The target is a YqcC-like domain-containing protein from Gammaproteobacteria.

Target sequence: MASHHQIESLLIDLEASLRNSGLWAAESPGAEALASTEPFAVDTMPLQGWLQFIFIPRMRVLLEAGAPMPANCAVLPVAQEAFDSVNRDLFAVIASLDKLISEA

Starting antibody Fv, numbered sequentially along each chain: VH: QVQLVQSGAEVKKPGASVKVSCKAFGYTFTFFYMHWVRQAPGQGLEWVGWINPYSGGTNYAQKFQGRVTMTRDTSISTAYMELSRLRSDDTAVYYCARLPSILEPGGGRAYWGQGTMVTVSS VL: DIQMTQSPSSVSASVGDRVTIACRASQSILESLNWYQQRPGKAPQLLIYAASRLASGVPSRFSGSGSGTDFTLTINSLQPEDFATYYCQQDLGQPVTFGGGTKLEIK

Backbone model:
Amino acid sequence: MASHHQIESLLIDLEASLRNSGLWAAESPGAEALASTEPFAVDTMPLQGWLQFIFIPRMRVLLEAGAPMPANCAVLPVAQEAFDSVNRDLFAVIASLDKLISEA
Amino acid sequence: QVQLVQSGAEVKKPGASVKVSCKAFGYTFTFFYMHWVRQAPGQGLEWVGWINPYSGGTNYAQKFQGRVTMTRDTSISTAYMELSRLRSDDTAVYYCARLPSILEPGGGRAYWGQGTMVTVSS
Amino acid sequence: DIQMTQSPSSVSASVGDRVTIACRASQSILESLNWYQQRPGKAPQLLIYAASRLASGVPSRFSGSGSGTDFTLTINSLQPEDFATYYCQQDLGQPVTFGGGTKLEIK
């Protein structure tokens, strides 16, 4: 679907933006951290960790399966709280993802 | 402690409108979608719609399209559902709820308001 | 719309029994299925999310399984407080949809 292709492209841009901002980690935080039951895994990792190790992989699974998009997505307000305002490219990518996922 | 507190019970006549409020406590209101779910007496759960409290964007079940309006006031962490042109089969308990999402916020927590009974009778 | 079909609509069982409730989606929802318990006069409460993950504070006698279209909630060693109605709900597609419910009655 056209929106799935756009979302896939935005996930690539999200990874690039995280790397360019110095927010991409070399190592996984481990299985226990990934199994967090808290929103955004806030108890076990920073937001960039959640984006890298939970959000992006899960979105890629949905896209690969040709699944409909989830009922809602609201990452931008959390990102604006977590990241410095100089991260304009990162916020733009996240805003586009929120919009496309919620509208798909 | 996360809590959703709803406005009190309403009795309405057919053709009227009702507006139910849901005030959120103990979490950042704009981070999570708010769902509205109703339950007619003796019946199952029926999704009415959701609102994104950050953007104000909404999505309504087709059955309610044109009759329901969901809004929010972020300054008081309160969501609203207004249902117009009421009829007797709108009699139900109306719940606000913060429900799990597979992508976001990434966890398995749900919170429900206590429910608001709306009775539509002539 | 993704339709959720629960079976049975009601079940009667004794304390200590094992009870299984089924939920079928009209198309694949992967593992995007939640289970709720609703006791009479109360709001629903989350039991299981992501098909098989136990929500916080939920006793280990509850378990969920399945993926794709066929899902199961199992209660091992039924307790008197498990008298309630159980609902499945999918959160992958829009609109959000619930199953019709399964009323569990204790003999």

All structures and outcomes here are computed predictions, and real binding may differ.

## Mutant 1

We begin with heavy-chain Ile102Asp + Pro105Val and light-chain Gln94Leu, and predicted affinity falls sharply. Ile102's backbone hydrogen bond to target Arg58 gives way to a salt bridge, and Val105 settles against target Phe40 and Trp50. Leu94 still touches target Ala71 but loses glutamine's hydrogen bonds to the backbone of target Ala71 and Ser102. Those losses, or a charge beside the target's nonpolar Pro70, may outweigh the gains.

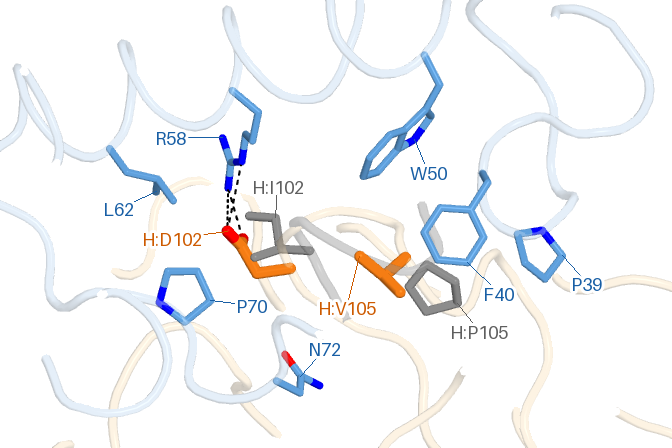
Heavy-chain Ile102Asp + Pro105Val near target Phe40, Trp50, Arg58 and Pro70, with old side chains gray, new ones orange and target residues blue. The close-ups each come from a single predicted structure, whose polar contacts are dashed; some don't hold up in repeat predictions, and the text doesn't count them.

## Mutant 2

With heavy-chain Leu99Phe + Gly106Trp and light-chain Leu30Phe, the antibody is more likely to bind than the starting design, by the model. Light-chain Phe30 spreads across target Leu62, Ala65 and Ala67, where leucine rests only on Ala65. Heavy-chain Phe99 and Trp106 merely graze the target, and heavy-chain Tyr33 loses hydrogen bonds. Covering more nonpolar surface plausibly helps, though no change is isolated. All three carry forward.

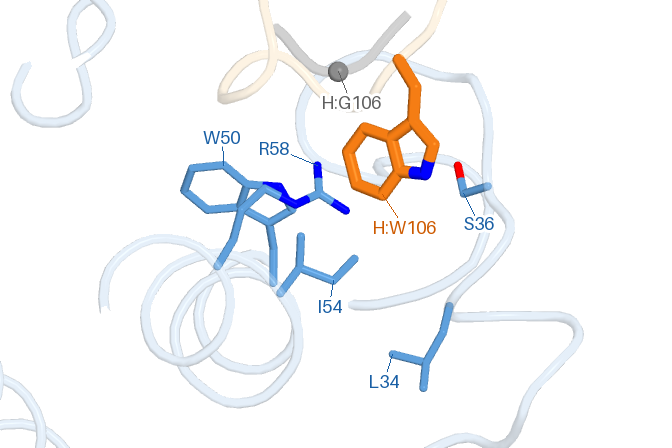
Heavy-chain Gly106Trp near target Ser36, Trp50 and Ile54, with the old binder laid onto the new pose.

## Mutant 3

Next comes heavy-chain Glu104Phe alone, and predicted affinity falls. Glutamate only brushes target Asn72 and Cys73, while the ring presses against both and reaches target Phe40. The added contact doesn't explain the decline, and the mutant is dropped.

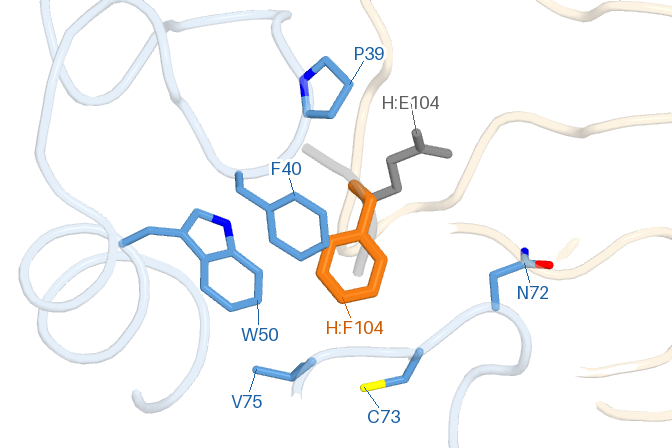
Heavy-chain Glu104Phe among target Phe40, Asn72 and Cys73.

## Mutant 4

Now take heavy-chain Thr30Ile + Phe31Tyr + Glu104Phe: predicted affinity rises. In CDR-H1, Ile30 sits against target Pro77, which threonine hardly reaches. Tyr31 keeps the backbone hydrogen bond to target Ala74 and the contact with target Pro77 and Val78, but leaves Glu81. Phe104 meets target Trp50, Asn72 and Cys73.

Since Glu104Phe alone is unfavorable, the CDR-H1 pair makes the difference, perhaps through a better nonpolar fit around target Pro77. We can't divide the credit between those two. With all three changes, this becomes the best design so far.

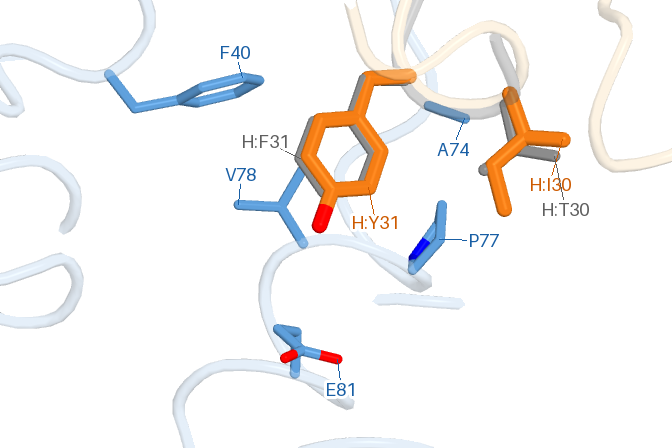
Heavy-chain Thr30Ile + Phe31Tyr beside target Ala74, Pro77 and Val78.

## Mutant 5

Heavy-chain Phe104Gly + Trp106Gly with light-chain Ser32Gly is less likely to bind, by the model. The heavy-chain changes remove rings that together cover target Pro39, Phe40, Trp50 and Cys73. Gly104 gains a backbone hydrogen bond to target Phe40, but position 106 loses its bond to target Thr37. Light-chain position 32 has no lasting contact either way. Lost packing and a floppier CDR-H3 are likely costs, and the rings stay.

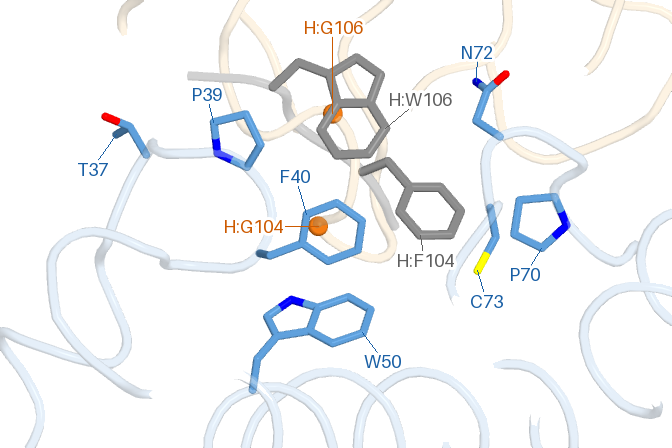
Heavy-chain Phe104Gly + Trp106Gly with target Thr37, Pro39, Phe40, Trp50 and Cys73.

## Mutant 6

With heavy-chain Gly107Glu, predicted affinity rises. Glycine's backbone hydrogen bond to target Thr37 is exchanged for contact with target Pro39, and no salt bridge appears. Other heavy-chain residues adjust: Phe32 regains target Phe40, Phe104 trades target Asn72 for Pro39, and Leu103 leaves target Arg58 and Met59 while its backbone bonds to target Trp50. The benefit may therefore come from reseating the loop more than from charge. This is now the best design so far.

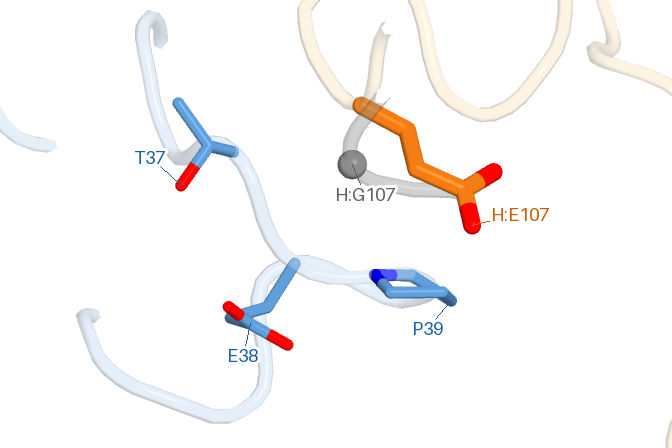
Heavy-chain Gly107Glu next to target Thr37, Glu38 and Pro39.

## Mutant 7

Heavy-chain Tyr31Phe + Tyr54Ile + Pro105Gln is far less likely to bind, by the model. The complex has no reliable predicted arrangement, so we can only read the old contacts. Tyr31 lies on target Phe40, Pro77 and Val78, Tyr54 hydrogen-bonds to target Gln80, and Pro105 leans on target Ile54 and Arg58. Isoleucine's side chain cannot make that bond, and glutamine lacks proline's rigidity; any of the changes could contribute.

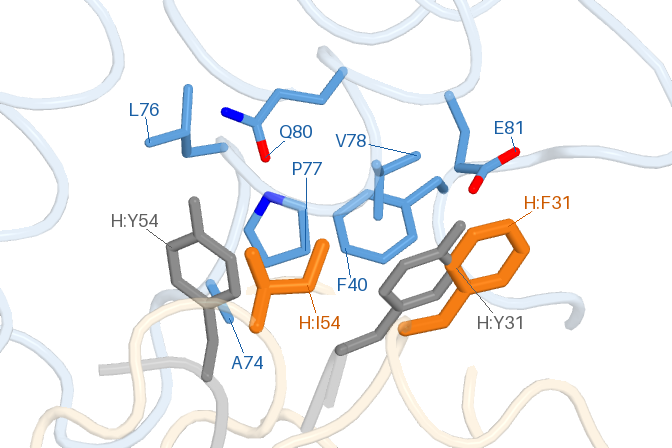
Heavy-chain Tyr31Phe + Tyr54Ile near target Leu76, Pro77, Val78 and Gln80.

## Mutant 8

For heavy-chain Phe99Gly, predicted affinity falls steeply, and the antibody's placement becomes uncertain. Phe99 hydrogen-bonds to target Asn72 through its backbone, which glycine could also do, so contacts alone don't explain this. The bulky side chain may brace the base of CDR-H3.

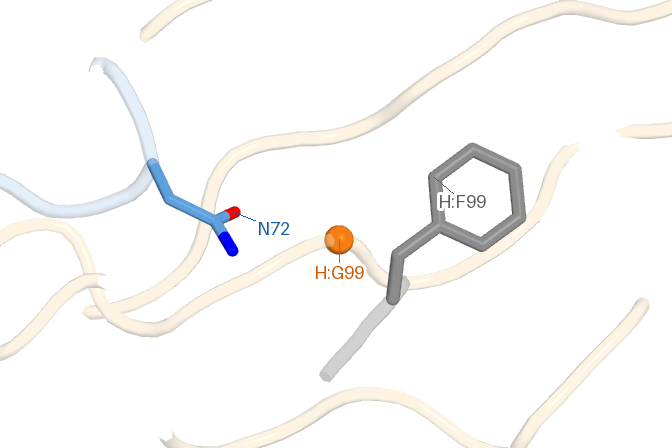
Heavy-chain Phe99Gly near target Asn72, with the mutant laid onto the earlier design's pose.

## Mutant 9

Heavy-chain Ser101Tyr + Trp106Tyr + Arg109His makes binding much less likely, by the model, and yields no trustworthy complex. Beforehand, Ser101 touches target Asn72, Trp106 covers target Ala35 and Thr37, and Arg109 bonds to the target's Thr37 backbone and forms a salt bridge with its Glu38. Histidine, shorter and mostly neutral, probably cannot keep that bridge, while Tyr101 may crowd its site.

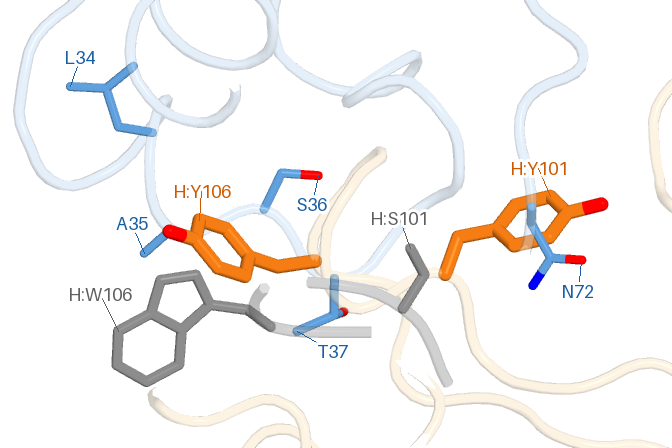
Heavy-chain Ser101Tyr + Trp106Tyr with target Ala35, Thr37 and Asn72.

## Mutant 10

Here the change is heavy-chain Asn52Asp, and predicted affinity falls a long way, with no dependable structure for the complex. Asparagine only skims target Ala74, so lost contact explains little. Aspartate is nearly the same shape, which suggests that the negative charge, or losing the amide's hydrogen-bond donor, is the trouble.

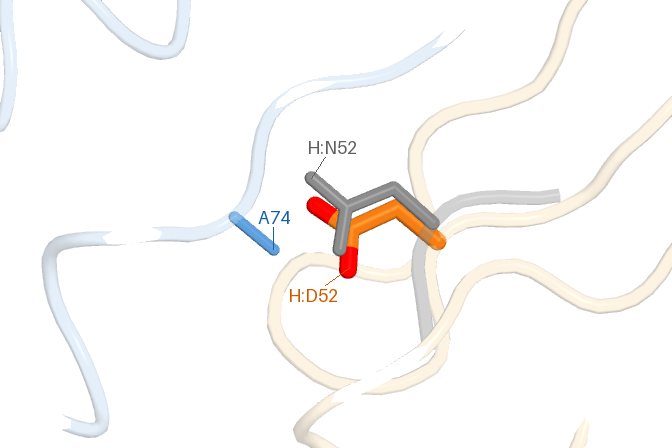
Heavy-chain Asn52Asp beside target Ala74.

## Mutant 11

Heavy-chain Tyr33Arg + Ile102Val + Trp106Tyr is far less likely to bind, by the model, which cannot place it with confidence. Tyr33 lies along target Ala71 to Cys73, and Ile102 fits against target Leu62 and Pro70. Arginine brings charge to an uncharged stretch, valine shortens a hydrophobic contact, and Tyr106 offers target Ala35 and Thr37 a smaller ring. Each is a possible cause.

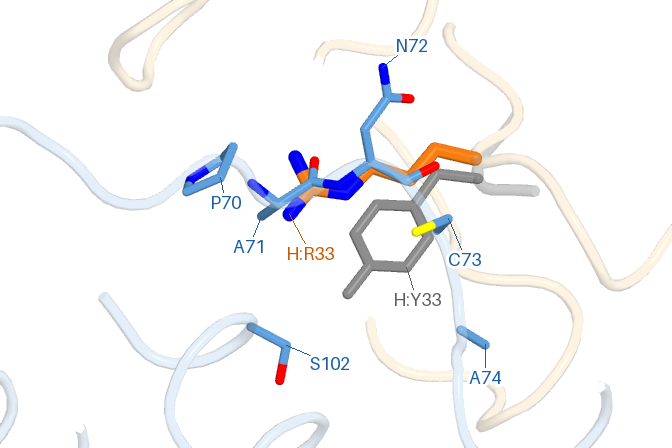
Heavy-chain Tyr33Arg near target Ala71, Asn72 and Cys73, with the mutant overlaid on the earlier design's pose.

## Mutant 12

With heavy-chain Tyr33Ser + Tyr54Leu + Phe104Ile, predicted affinity falls sharply and the binding geometry is unresolved. Aromatic rings disappear from separate target patches: Ala71 to Cys73, Leu76 and Pro77, and the cluster around Phe40 and Trp50. Smaller side chains probably cover these less well, though we can't say which loss matters most.

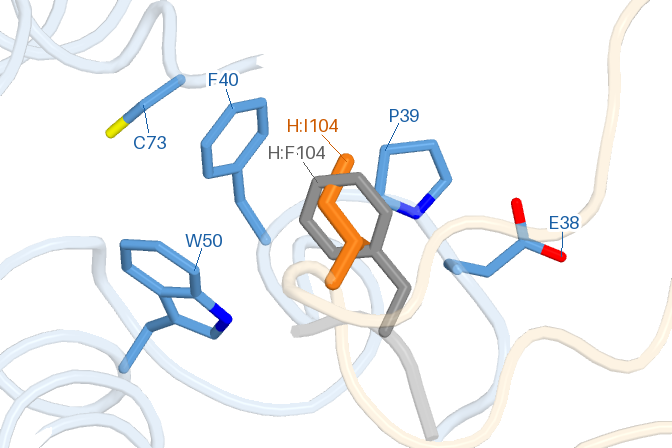
Heavy-chain Phe104Ile among target Pro39, Phe40, Trp50 and Cys73.

## Mutant 13

Combining heavy-chain Tyr31Phe + Trp106Gly with light-chain Glu31Asp leaves the antibody much less likely to bind, by the model. Heavy-chain Phe31 trades target Phe40 for Glu81, while light-chain position 31 still makes no consistent contact. Gly106 gives up tryptophan's hold on target Ala35 and Thr37, and heavy-chain Ile102 loses its backbone bond to target Arg58, hinting at a loosened CDR-H3.

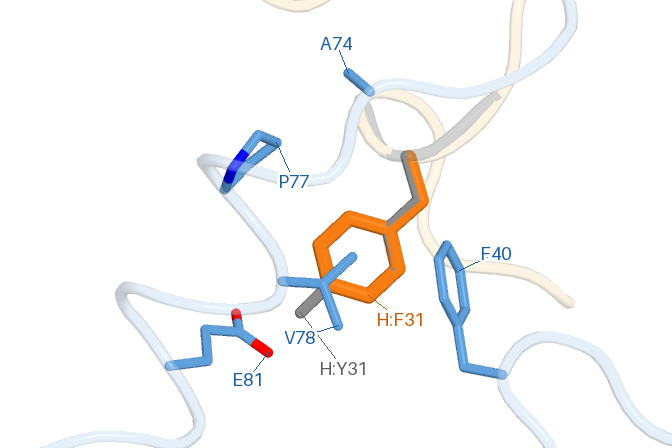
Heavy-chain Tyr31Phe with target Phe40, Pro77, Val78 and Glu81.

## Mutant 14

For heavy-chain Phe104Trp, predicted affinity falls. Both rings contact target Pro39, Phe40, Trp50 and Cys73, so the contacts offer no explanation. The larger indole may simply fit this hydrophobic patch less comfortably, and phenylalanine stays.

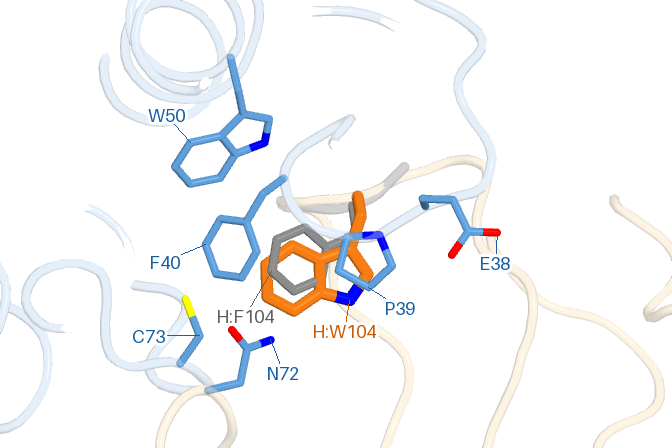
Heavy-chain Phe104Trp against target Pro39, Phe40, Trp50 and Cys73.

## Mutant 15

Heavy-chain Phe99Ser is far less likely to bind, by the model, and no convincing arrangement emerges. Serine, like glycine, retains the backbone that bonds to target Asn72. Their similar outcomes suggest that this position needs hydrophobic bulk to support the loop.

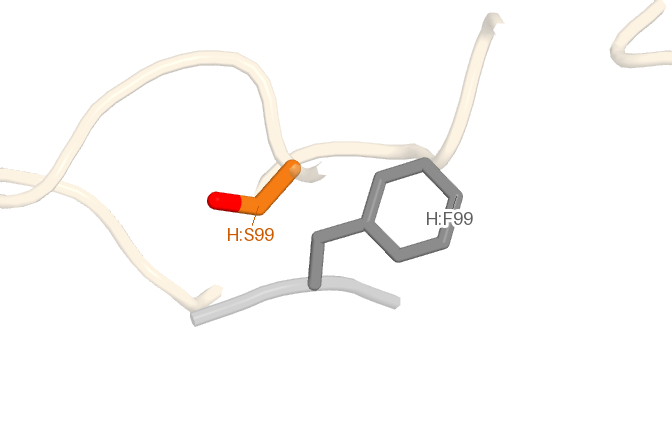
Heavy-chain Phe99Ser, with no target residue close enough to be drawn.

## Mutant 16

With light-chain Gly93Glu, predicted affinity falls steeply and the docking is uncertain. Glycine makes only glancing contact with target Pro68, but its neighbors, light-chain Leu92 and Gln94, both rest on the target. Glutamate may crowd this turn or disfavor a backbone shape that glycine allows.

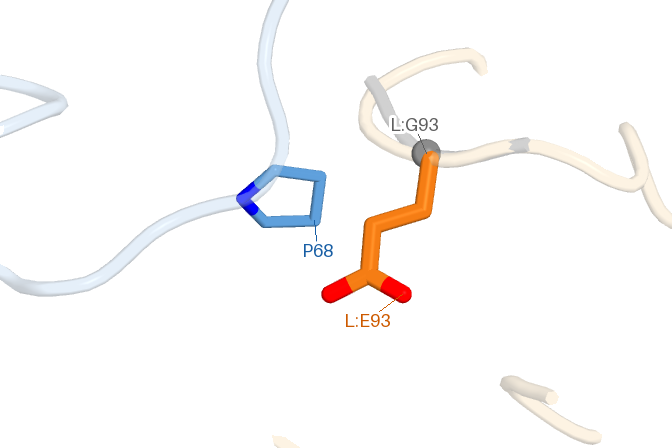
Light-chain Gly93Glu near target Pro68, with the mutant superimposed on the earlier design's pose.

## What the predictions favor

The best design overall is mutant 6, with predicted affinity far above the start and a confidently modelled interface. It carries heavy-chain Thr30Ile + Phe31Tyr + Leu99Phe + Glu104Phe + Gly106Trp + Gly107Glu and light-chain Leu30Phe.

Final sequence: VH: QVQLVQSGAEVKKPGASVKVSCKAFGYTFIYFYMHWVRQAPGQGLEWVGWINPYSGGTNYAQKFQGRVTMTRDTSISTAYMELSRLRSDDTAVYYCARFPSILFPWEGRAYWGQGTMVTVSS VL: DIQMTQSPSSVSASVGDRVTIACRASQSIFESLNWYQQRPGKAPQLLIYAASRLASGVPSRFSGSGSGTDFTLTINSLQPEDFATYYCQQDLGQPVTFGGGTKLEIK

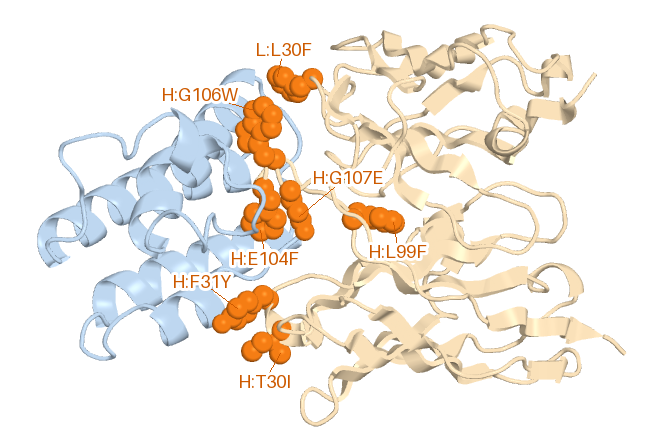
The whole final complex, with the target pale blue, the binder pale orange and side chains that differ from the start as orange spheres.

The predictions favor broad hydrophobic and aromatic coverage. On the heavy chain, Ile30, Tyr31 and Tyr54 gather around target Pro77, and Tyr33 follows target Ala71 to Cys73. In CDR-H3, aliphatic Ile102 and Leu103 cover target Pro70, and Trp106 reaches target Ala35 and Thr37. Heavy-chain Phe104 suits the target's Phe40 and Trp50 patch better than tryptophan, although it appears in an improvement only alongside the CDR-H1 changes. Light-chain Phe30 and Leu92 supply nonpolar surface for target Leu62.

The favored design also keeps polar anchors, with heavy-chain Arg109 on target Glu38 and heavy-chain Tyr54 on target Gln80, though these preferences, like many here, rest on combined changes. Single changes speak most clearly: the predictions favor glutamate over glycine at heavy-chain 107, and they favor avoiding small residues at heavy-chain 99, aspartate at heavy-chain 52 and glutamate at light-chain 93, where side chains with little direct contact may still shape the binding loops.